A phenylalanine on one of the target's strands is the landmark of this binding site, which also takes in helices and loops rich in glutamate and lysine. The target is an RloB domain-containing protein from Bacteroidota, and the binder is a nanobody of 120 residues. Every structure and binding outcome here is a computer prediction, with nothing measured at the bench.

The target sequence: MGRERVEFLRESNSVNKEKIFVLAFEGNATEEKYFQSFKDSVKFNDEQVFLKLLTRHKKDTKSAPNHVFAKLKREAKDEYTFGKDDELWMIIDTDKWQNIPKIAEDCVKENNMFMAVSNPCFEFWLLLHIKNITEYSPDEQKEIFANSKLSKHGKTYVERKLTEILGSYNKTNPLPNRFLGGLKLAIDQAKKLDNGEEPFPSQLGSHVYKLIEKIKSPND

The starting nanobody: QLQLVESGGGLVQAGGSLRLSCTASGRAFAMGWFRQGPGKEREFVARIFVESGSTYYADSVKGRFTISRDNAKNTLYLQMNSLKSEDTAVYYCAAERGNDYNSKNRYNSWGKGTRVTVSS

A model of the two together, with the target as the first chain:
């Protein structure tokens, strides 16, 4: 039986799991690296969920959300027998897009398509892992919401808050394992911020927690 | 949860018209009409998005039915023209706030329904 396998004829790319989740990202690599680290962690429900992260090409760095949707549908259709229980998700920041209400409408039209919107940005979802938002004054929360840069090439307000807490933060190398220990805190805070009446947060918030709750291990 | 109250159902001759109404207790992101015929599963009829006003129809009703909304009254309408016997069903008003990703139905608020009977 040594190094030669006696029989291994059953090669399968198909997933014998209950659900396939396909995630599409826009903007920088932060979201993709976060979900890759989550997928590799004990927090992920790898027994029942297959998670596919759509790889961006560098020429797609400025894709509008409707282009991302078209790409998501095409790639899911090309790579998988996409079942009725399988889900497609787009991960979106409000500070980059003006047509999010239209995308929300498109999601309603396509029964199994969803968006996880963060206001102002995905880094706010990261911040929720490591800081109670209530520790910020009302004025500081307004600055978080505005999320302005000090200069054209500078960090955003939220990125600066991440740096203050962690000592460093780089959006192209966010080191996501630093956040995953705080996943429960992030979920609880995002739920508290969610007014339950909107398809995406119009104030500080993140609907990423809704996706996480579908793909995380039940024990966490 | 929105409270939704339908009205306007009844008996009508084939080729006739009816107008259904649905009053909502509050604002939704999308509102729609569904129907369930005898021995059939509930099926989509029409949808309107509240902010944009965009409308969508099942193929079986396109050109015959018109969905509309009075924003001031939070009231949804379905104008049904050129009615056929296969339009006989209980018609349900539904609303979606876009915030419940755990439901198999995207619409998380439903009325009790209003019966429409189309006779020959």
């Amino acid at each position: 039986m040594g190094r030669e396998r006696v029989e291994f004829l059953r090669e399968s790319n198909s997933v014998n799991k209950e659900k396939i989740f396909v995630l599409a990202f826009e903007g920088n690599a932060t979201e993709e690296k976060y979900f890759q680290s989550f997928k590799d962690s004990v927090k992920f429900n790898d027994e029942q969920v297959f998670l596919k992260l759509l790889t961006r090409h560098k020429k797609d760095t400025k894709s509008a959300p409707n282009h991302v949707f078209a790409k998501l549908k095409r790639e899911a259709k090309d790579e998988y027998t996409f079942g009725k229980d399988d889900e497609l998700w787009m991960i979106i920041d409000t500070d980059k897009w003006q047509n999010i209400p239209k995308i929300a409408e498109d999601c309603v039209k396509e029964n199994n398509m969803f968006m996880a919107v963060s206001n102002p940005c995905f880094e706010f979802w990261l911040l929720l892992h490591i800081k109670n938002i209530t520790e910020y004054s009302p004025d500081e929360q307004k600055e978080i919401f505005a999320n302005s840069k000090l200069s054209k090439h500078g960090k955003t307000y939220v990125e600066r808050k991440l740096t203050e807490i962690l000592g460093s933060y780089n959006k192209t190398n966010p080191l996501p394992n630093r956040f995953l220990g705080g996943l429960k805190l992030a979920i609880d805070q995002a739920k508290k911020l969610d007014n339950g009446e909107e398809p995406f947060p119009s104030q500080l918030g993140s609907h990423v927690y809704k996706l996480i709750e579908k793909i995380k291990s039940p024990n966490d | 949860q929105l409270q939704l109250v339908e009205s306007g159902g009844g008996l009508v001759q084939a080729g006739g018209s009816l107008r259904l109404s649905c009053t909502a207790s509050g604002r939704a992101f999308a509102m729609g009409w569904f129907r369930q015929g005898p021995g059939k599963e509930r099926e989509f009829v029409a949808r309107i998005f509240v902010e944009s006003g965009s409308t969508y129809y099942a193929d079986s009703v396109k050109g015959r039915f018109t969905i509309s909304r009075d924003n001031a009254k939070n009231t949804l309408y379905l104008q049904m023209n050129s009615l056929k016997s296969e339009d006989t069903a209980v018609y349900y008003c539904a609303a979606e706030r876009g915030n419940d990703y755990n439901s198999k139905n995207r619409y998380n608020s439903w009325g009790k329904g209003t019966r429409v009977t189309v006779s020959s």

Residues are numbered sequentially along each chain, without an antibody numbering scheme. In the starting model, that phenylalanine, target F114, lies against binder Y101 and R106. Binder F29, R47, F49, S52 and Y56 gather along the target helix that carries A104, E105, V108 and K109, while binder R97 and N99 reach the target loop at G196 and E197. Each variant is built from, and compared with, the best design so far, called the parent sequence.

Problem: Is N105D likely to make the binder stickier toward the target?

Solution: No, predicted binding is about the same. Binder position 105 makes no lasting contact as either asparagine or aspartate, so the added negative charge has no obvious partner. Binder R106 picks up a contact with target N111, to no clear benefit. The parent sequence stays.

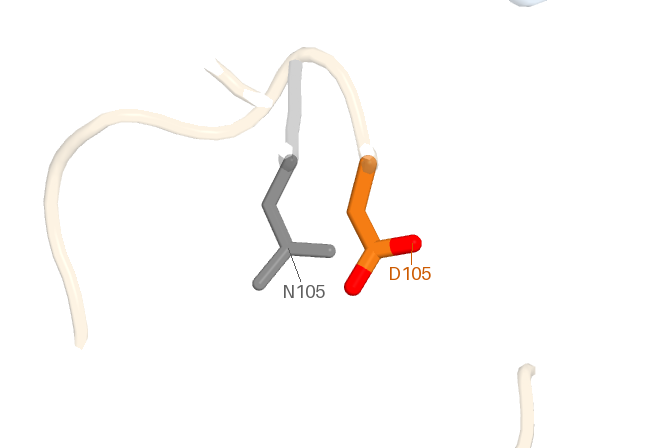
Binder N105D, with the old side chain in gray and the new one in orange; target residues, blue in close-ups, are too distant to appear here. Throughout, dashed lines are the polar contacts of just the one model drawn; the text counts only contacts that most of the models share.

Problem: Is the combined effect of S54N, E96I and K104R on affinity positive, negative, or null?

Solution: Positive, and the predicted gain is large. Binder S54 only grazes target E105, whereas N54 hydrogen-bonds to it. Binder E96 has no stable contact, whereas I96 rests against target V108, pairing two hydrophobic side chains. Binder K104 is also unengaged, but R104 hydrogen-bonds to the backbone of target K84 and N111 and lies against E87, N112 and F114. Arginine's flat tip can donate hydrogen bonds in several directions, which plausibly suits these loops.

The pose shifts too, bringing binder Y101 to target A104 and binder R47 to target V108. No single substitution can claim the gain, and all three enter the parent sequence.

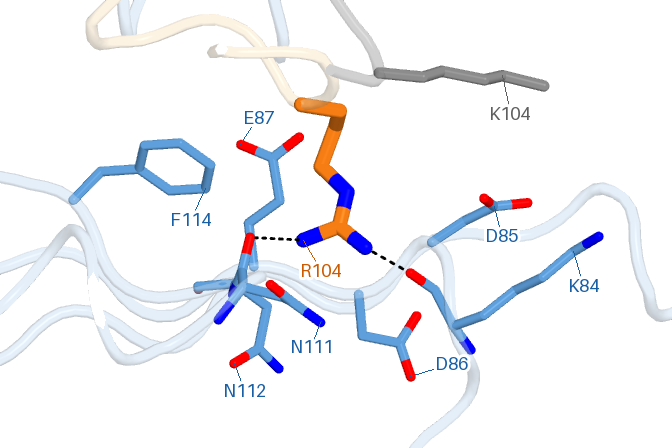
Binder K104R among target K84, E87, N111, N112 and F114.

Problem: Should I worry about what F29Y, N102R and S103R do to binding?

Solution: Yes, binding is predicted to be far worse. In the parent sequence, binder F29 touches target A104, E105 and P199, binder N102 sits against target W89 and K210, and binder S103 skims target F114 and K214. The variant cannot be placed reliably on the target, so its contacts are unknown. New arginines near the target's lysines could cause crowding or repulsion, but the substitutions are not separated here. The variant is dropped.

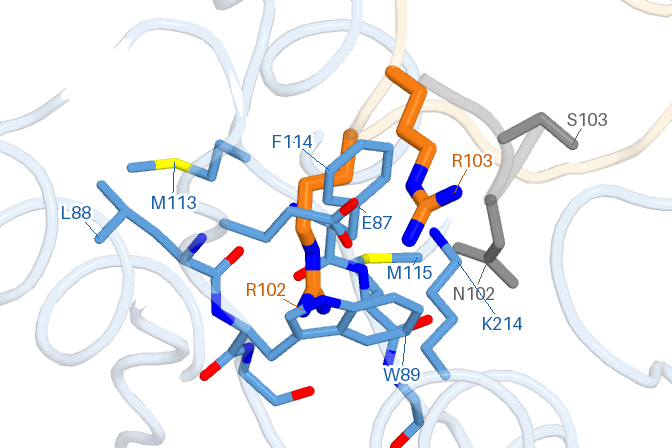
Binder N102R and S103R, overlaid on the earlier pose, with target W89, F114, M115 and K214.

Problem: Could you check whether N102F gives the target a stronger partner than the parent sequence?

Solution: It gives a weaker one, according to the prediction. Like the asparagine, binder F102 contacts target W89 and K210 and hydrogen-bonds through its backbone to K214. It also reaches target H207. However, binder R104 loses its contact with target E87, and binder R106 no longer nestles against target C107. The bulky ring may fit at its neighbors' expense, and N102 stays.

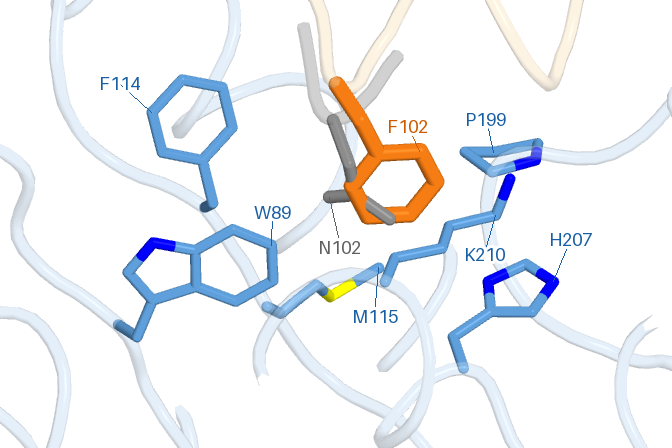
Binder N102F beside target W89, H207 and K210.

Problem: Are G98K, N99S and R106W likely to make the binder stickier?

Solution: No, it is expected to be far less sticky. In the parent sequence, binder G98 brushes the target loop from G196 to P199, and binder N99 rests on G196. Binder R106 hydrogen-bonds to the backbone of target C107, E110 and M113, a network that tryptophan is poorly equipped to reproduce. No trustworthy pose emerges for the variant, so the damage cannot be located. None of these substitutions is kept.

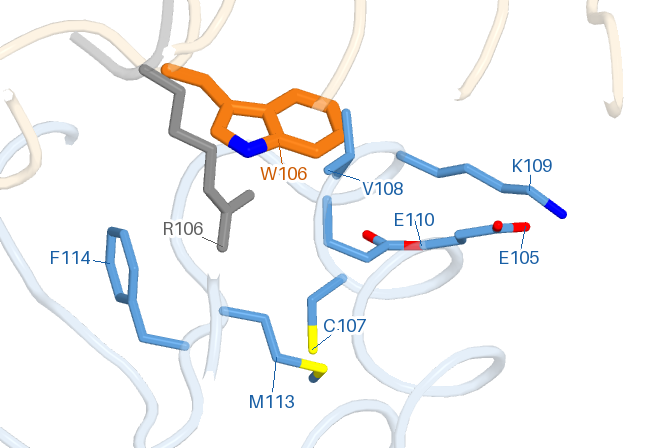
Binder R106W, overlaid on the earlier pose, with target C107, V108, E110, M113 and F114.

Problem: Is the effect of S52R on affinity positive, negative, or null?

Solution: Roughly null, as modelled. Binder S52 hydrogen-bonds to target E105, while R52 forms a salt bridge with that glutamate and also touches target K102. Opposite charges attract, but ordering a long side chain and stripping its water may cancel the advantage over serine. The parent sequence keeps S52.

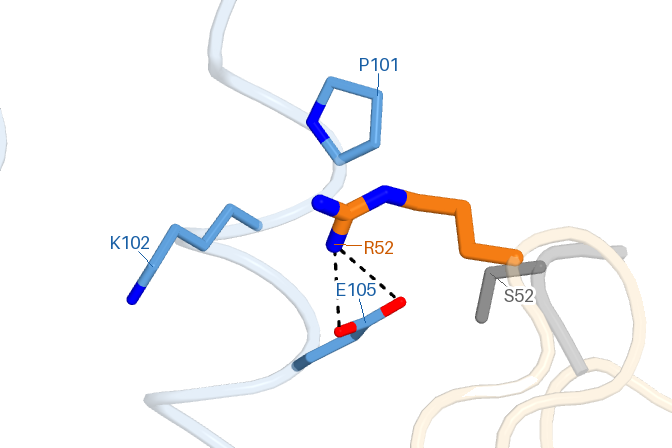
Binder S52R with target P101, K102 and E105.

Problem: Is R106K any cause for concern about binding?

Solution: Yes, binding is predicted to worsen. Binder K106 still lies against target V108 and F114 and bonds to the backbone of M113, but the arginine's hydrogen bonds to the backbone of target C107 and E110 disappear. Since the charge is unchanged, the likely lesson is that this spot rewards arginine's shape and spread of donors. R106 stays.

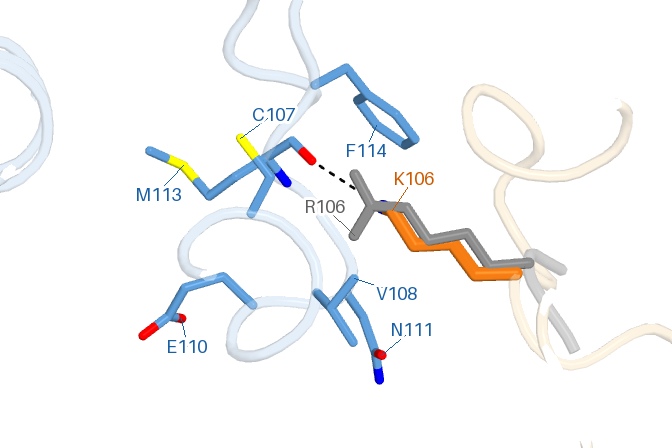
Binder R106K next to target C107, V108, E110, M113 and F114.

Problem: Does N102G offer the target a stronger partner than the parent sequence does?

Solution: No, the computed binding is weaker. Glycine gives up the asparagine's contacts with target W89 and K210 and only just reaches K214. Binder Y101 also lets go of target A104, although binder R97 gains a salt bridge with target E197. With both phenylalanine and glycine falling short, binder position 102 seems to prefer a modest, polar side chain. N102 is retained.

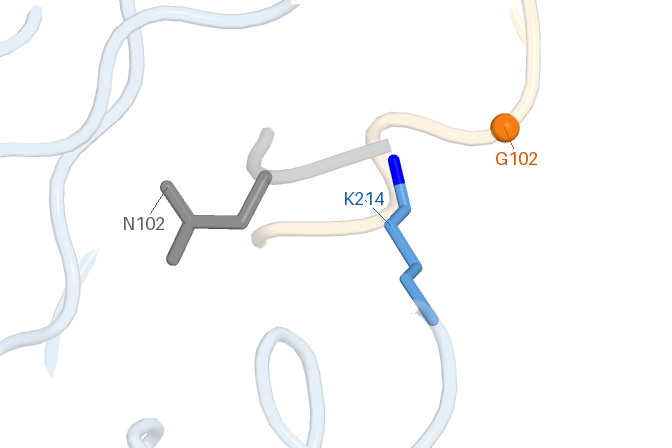
Binder N102G near target K214, with the old binder overlaid on the new pose.

Problem: Is R106G likely to make the binder stickier?

Solution: No, it is predicted to be less sticky. Removing the side chain erases its bonds to the backbone of target C107, E110 and M113, along with its contacts with V108 and F114. The pose moves, with binder R97 pairing with target E197 and binder Y101 leaving target A104. Together with the lysine result, this suggests that R106 helps seat the nanobody, and it remains in the parent sequence.

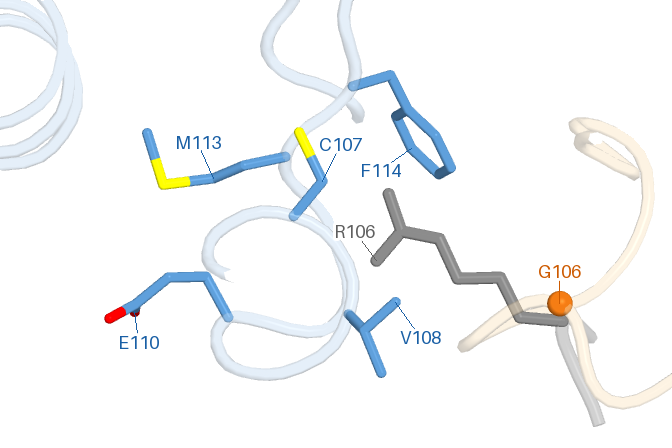
Binder R106G with target C107, V108, E110, M113 and F114.

Problem: Is the effect of G98K alone on affinity positive, negative, or null?

Solution: Negative, and the predicted loss is large. Binder G98 lightly touches the target loop from G196 to P199, whereas K98 settles against E197 and E198. A lysine beside glutamates looks attractive, so the contacts do not explain the result. Perhaps the binder loop needs glycine's small size or unusual backbone freedom. G98K could thus be enough to account for its earlier result alongside N99S and R106W, though that does not clear those two. G98 stays.

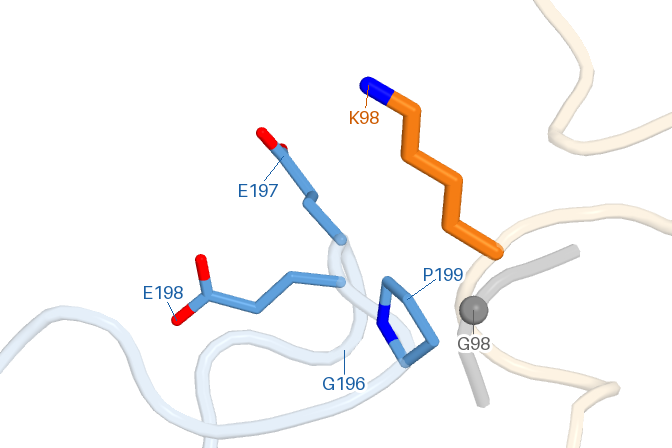
Binder G98K alongside target G196, E197, E198 and P199.

Problem: Should I worry about binding with A30V, I96M and N105D?

Solution: Yes, it is expected to weaken. Binder A30 has no regular contact, and V30 only grazes target V108. Binder M96 rests on V108 as the isoleucine does, and binder position 105 remains unengaged. Elsewhere, the losses include the hydrogen bond from binder Y56 to target K109. N105D is neutral in the starting design, so suspicion falls on A30V or I96M, without singling out either. The parent sequence is unchanged.

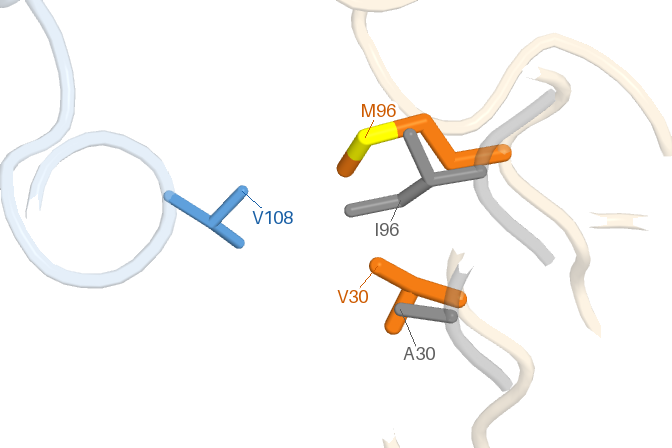
Binder I96M and A30V with target V108.

Problem: Could you check whether F29Y, Y101W and Y107W give the target a stronger partner?

Solution: They give a far weaker one in the prediction. Binder Y29 keeps the contact with target P199 but loses A104 and E105. Binder W101 still bonds to the backbone of target A104, while trading V108 for C107 and F114. Binder position 107 skims target V108 either way, and binder Y56 loses its hydrogen bond to target K109. The larger rings may be hard to accommodate, but the contacts identify no clear culprit. The variant is set aside.

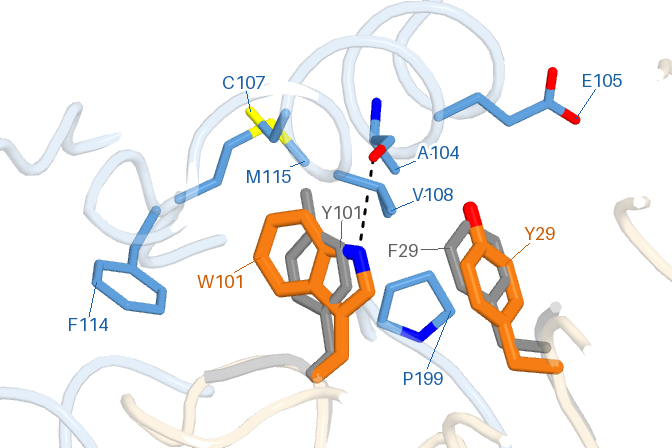
Binder Y101W and F29Y among target A104, E105, C107, V108, F114 and P199.

Problem: Is F29Y by itself likely to make the binder stickier?

Solution: Yes, it is predicted to be stickier. Binder F29 touches target A104, E105 and P199, while Y29 retains only P199. Aromatic rings often sit well against proline, but both residues offer a ring and the new hydroxyl shows no hydrogen bond to the target, so the gain is unexplained. The result does suggest that the earlier variants containing F29Y suffer from their other substitutions, or from the combinations. F29Y joins the parent sequence.

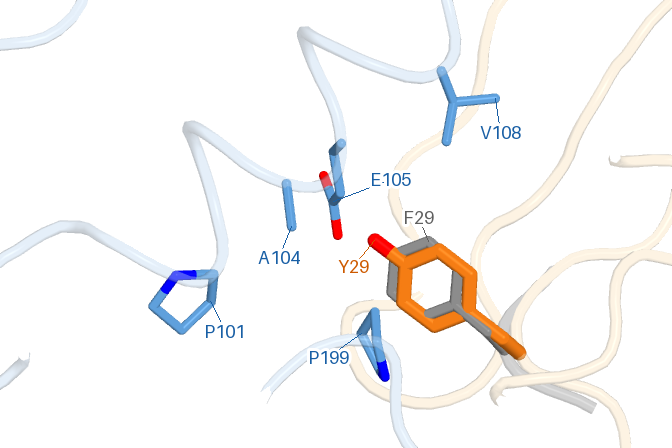
Binder F29Y with target A104, E105 and P199.

Problem: Is the effect of Y101F on affinity positive, negative, or null?

Solution: Essentially null in the computation. Losing the hydroxyl removes the hydrogen bond to the backbone of target A104. Binder F101 nevertheless keeps its contacts with target A104, V108 and P199, and adds C107 and M115. Either the bond contributes little or the extra hydrophobic contact makes up for it. The parent sequence keeps Y101.

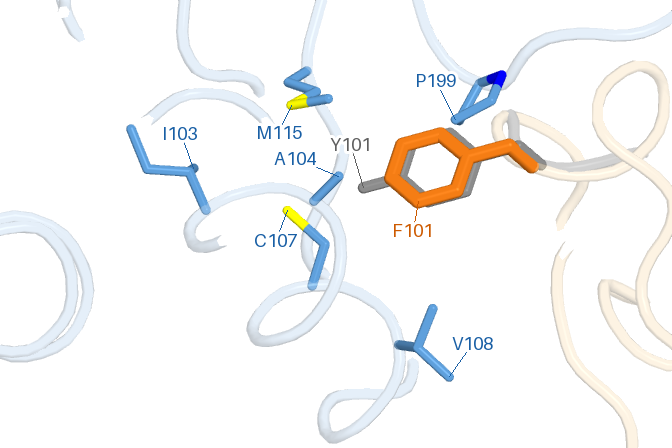
Binder Y101F among target A104, C107, V108, M115 and P199.

Problem: Need I worry about what R47M does to binding?

Solution: No, it seems to leave predicted binding alone. Both arginine and methionine lean on target V108, which suggests that binder position 47 contributes through the nonpolar part of its side chain and does not need the charge. R47 stays.

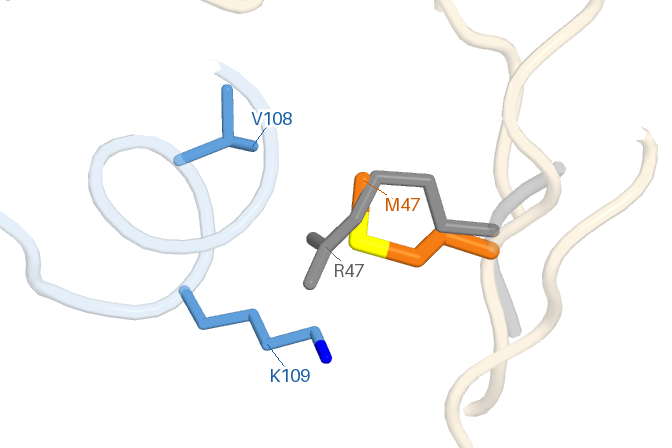
Binder R47M beside target V108 and K109.

The best design overall carries F29Y, S54N, E96I and K104R. It is predicted to bind far better than the starting nanobody, and its interface is modelled with confidence.

The final sequence: QLQLVESGGGLVQAGGSLRLSCTASGRAYAMGWFRQGPGKEREFVARIFVESGNTYYADSVKGRFTISRDNAKNTLYLQMNSLKSEDTAVYYCAAIRGNDYNSRNRYNSWGKGTRVTVSS

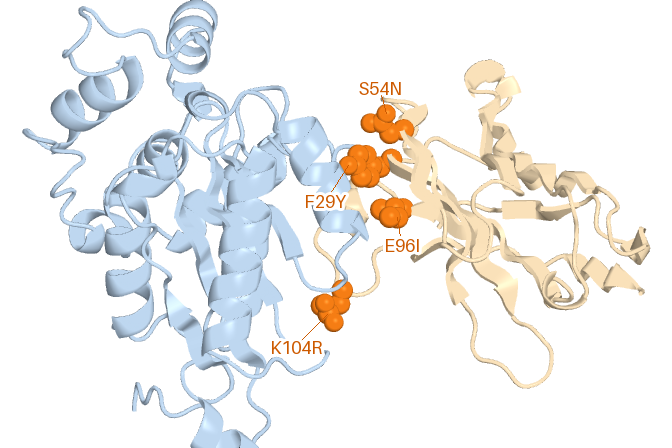
The whole final complex, with the target in pale blue, the binder in pale orange and the side chains that differ from the start as orange spheres.

So what does this target want from a binder? The predictions favor arginines at binder positions 104 and 106, lying against target F114 and hydrogen-bonding to the nearby target backbone. The evidence is most direct for R106, where even lysine falls short. Along the target helix, they favor nonpolar contact with V108, supplied by binder R47, F49 and I96, and hydrogen-bond donors for E105, supplied by binder S52 and N54. The benefit of binder N54, I96 and R104 is known only as a group.

Around target P199, the predictions favor tyrosine at binder position 29 and either tyrosine or phenylalanine at 101. Binder position 98 is best left as glycine, and 102 as an asparagine against target W89 and K210. They count against lysine at binder position 98, despite the acidic loop next door, and against either a large ring or no side chain at 102. The combinations that put tryptophan at binder positions 101, 106 or 107, arginines at 102 and 103, or valine at 30 with methionine at 96 are also best avoided.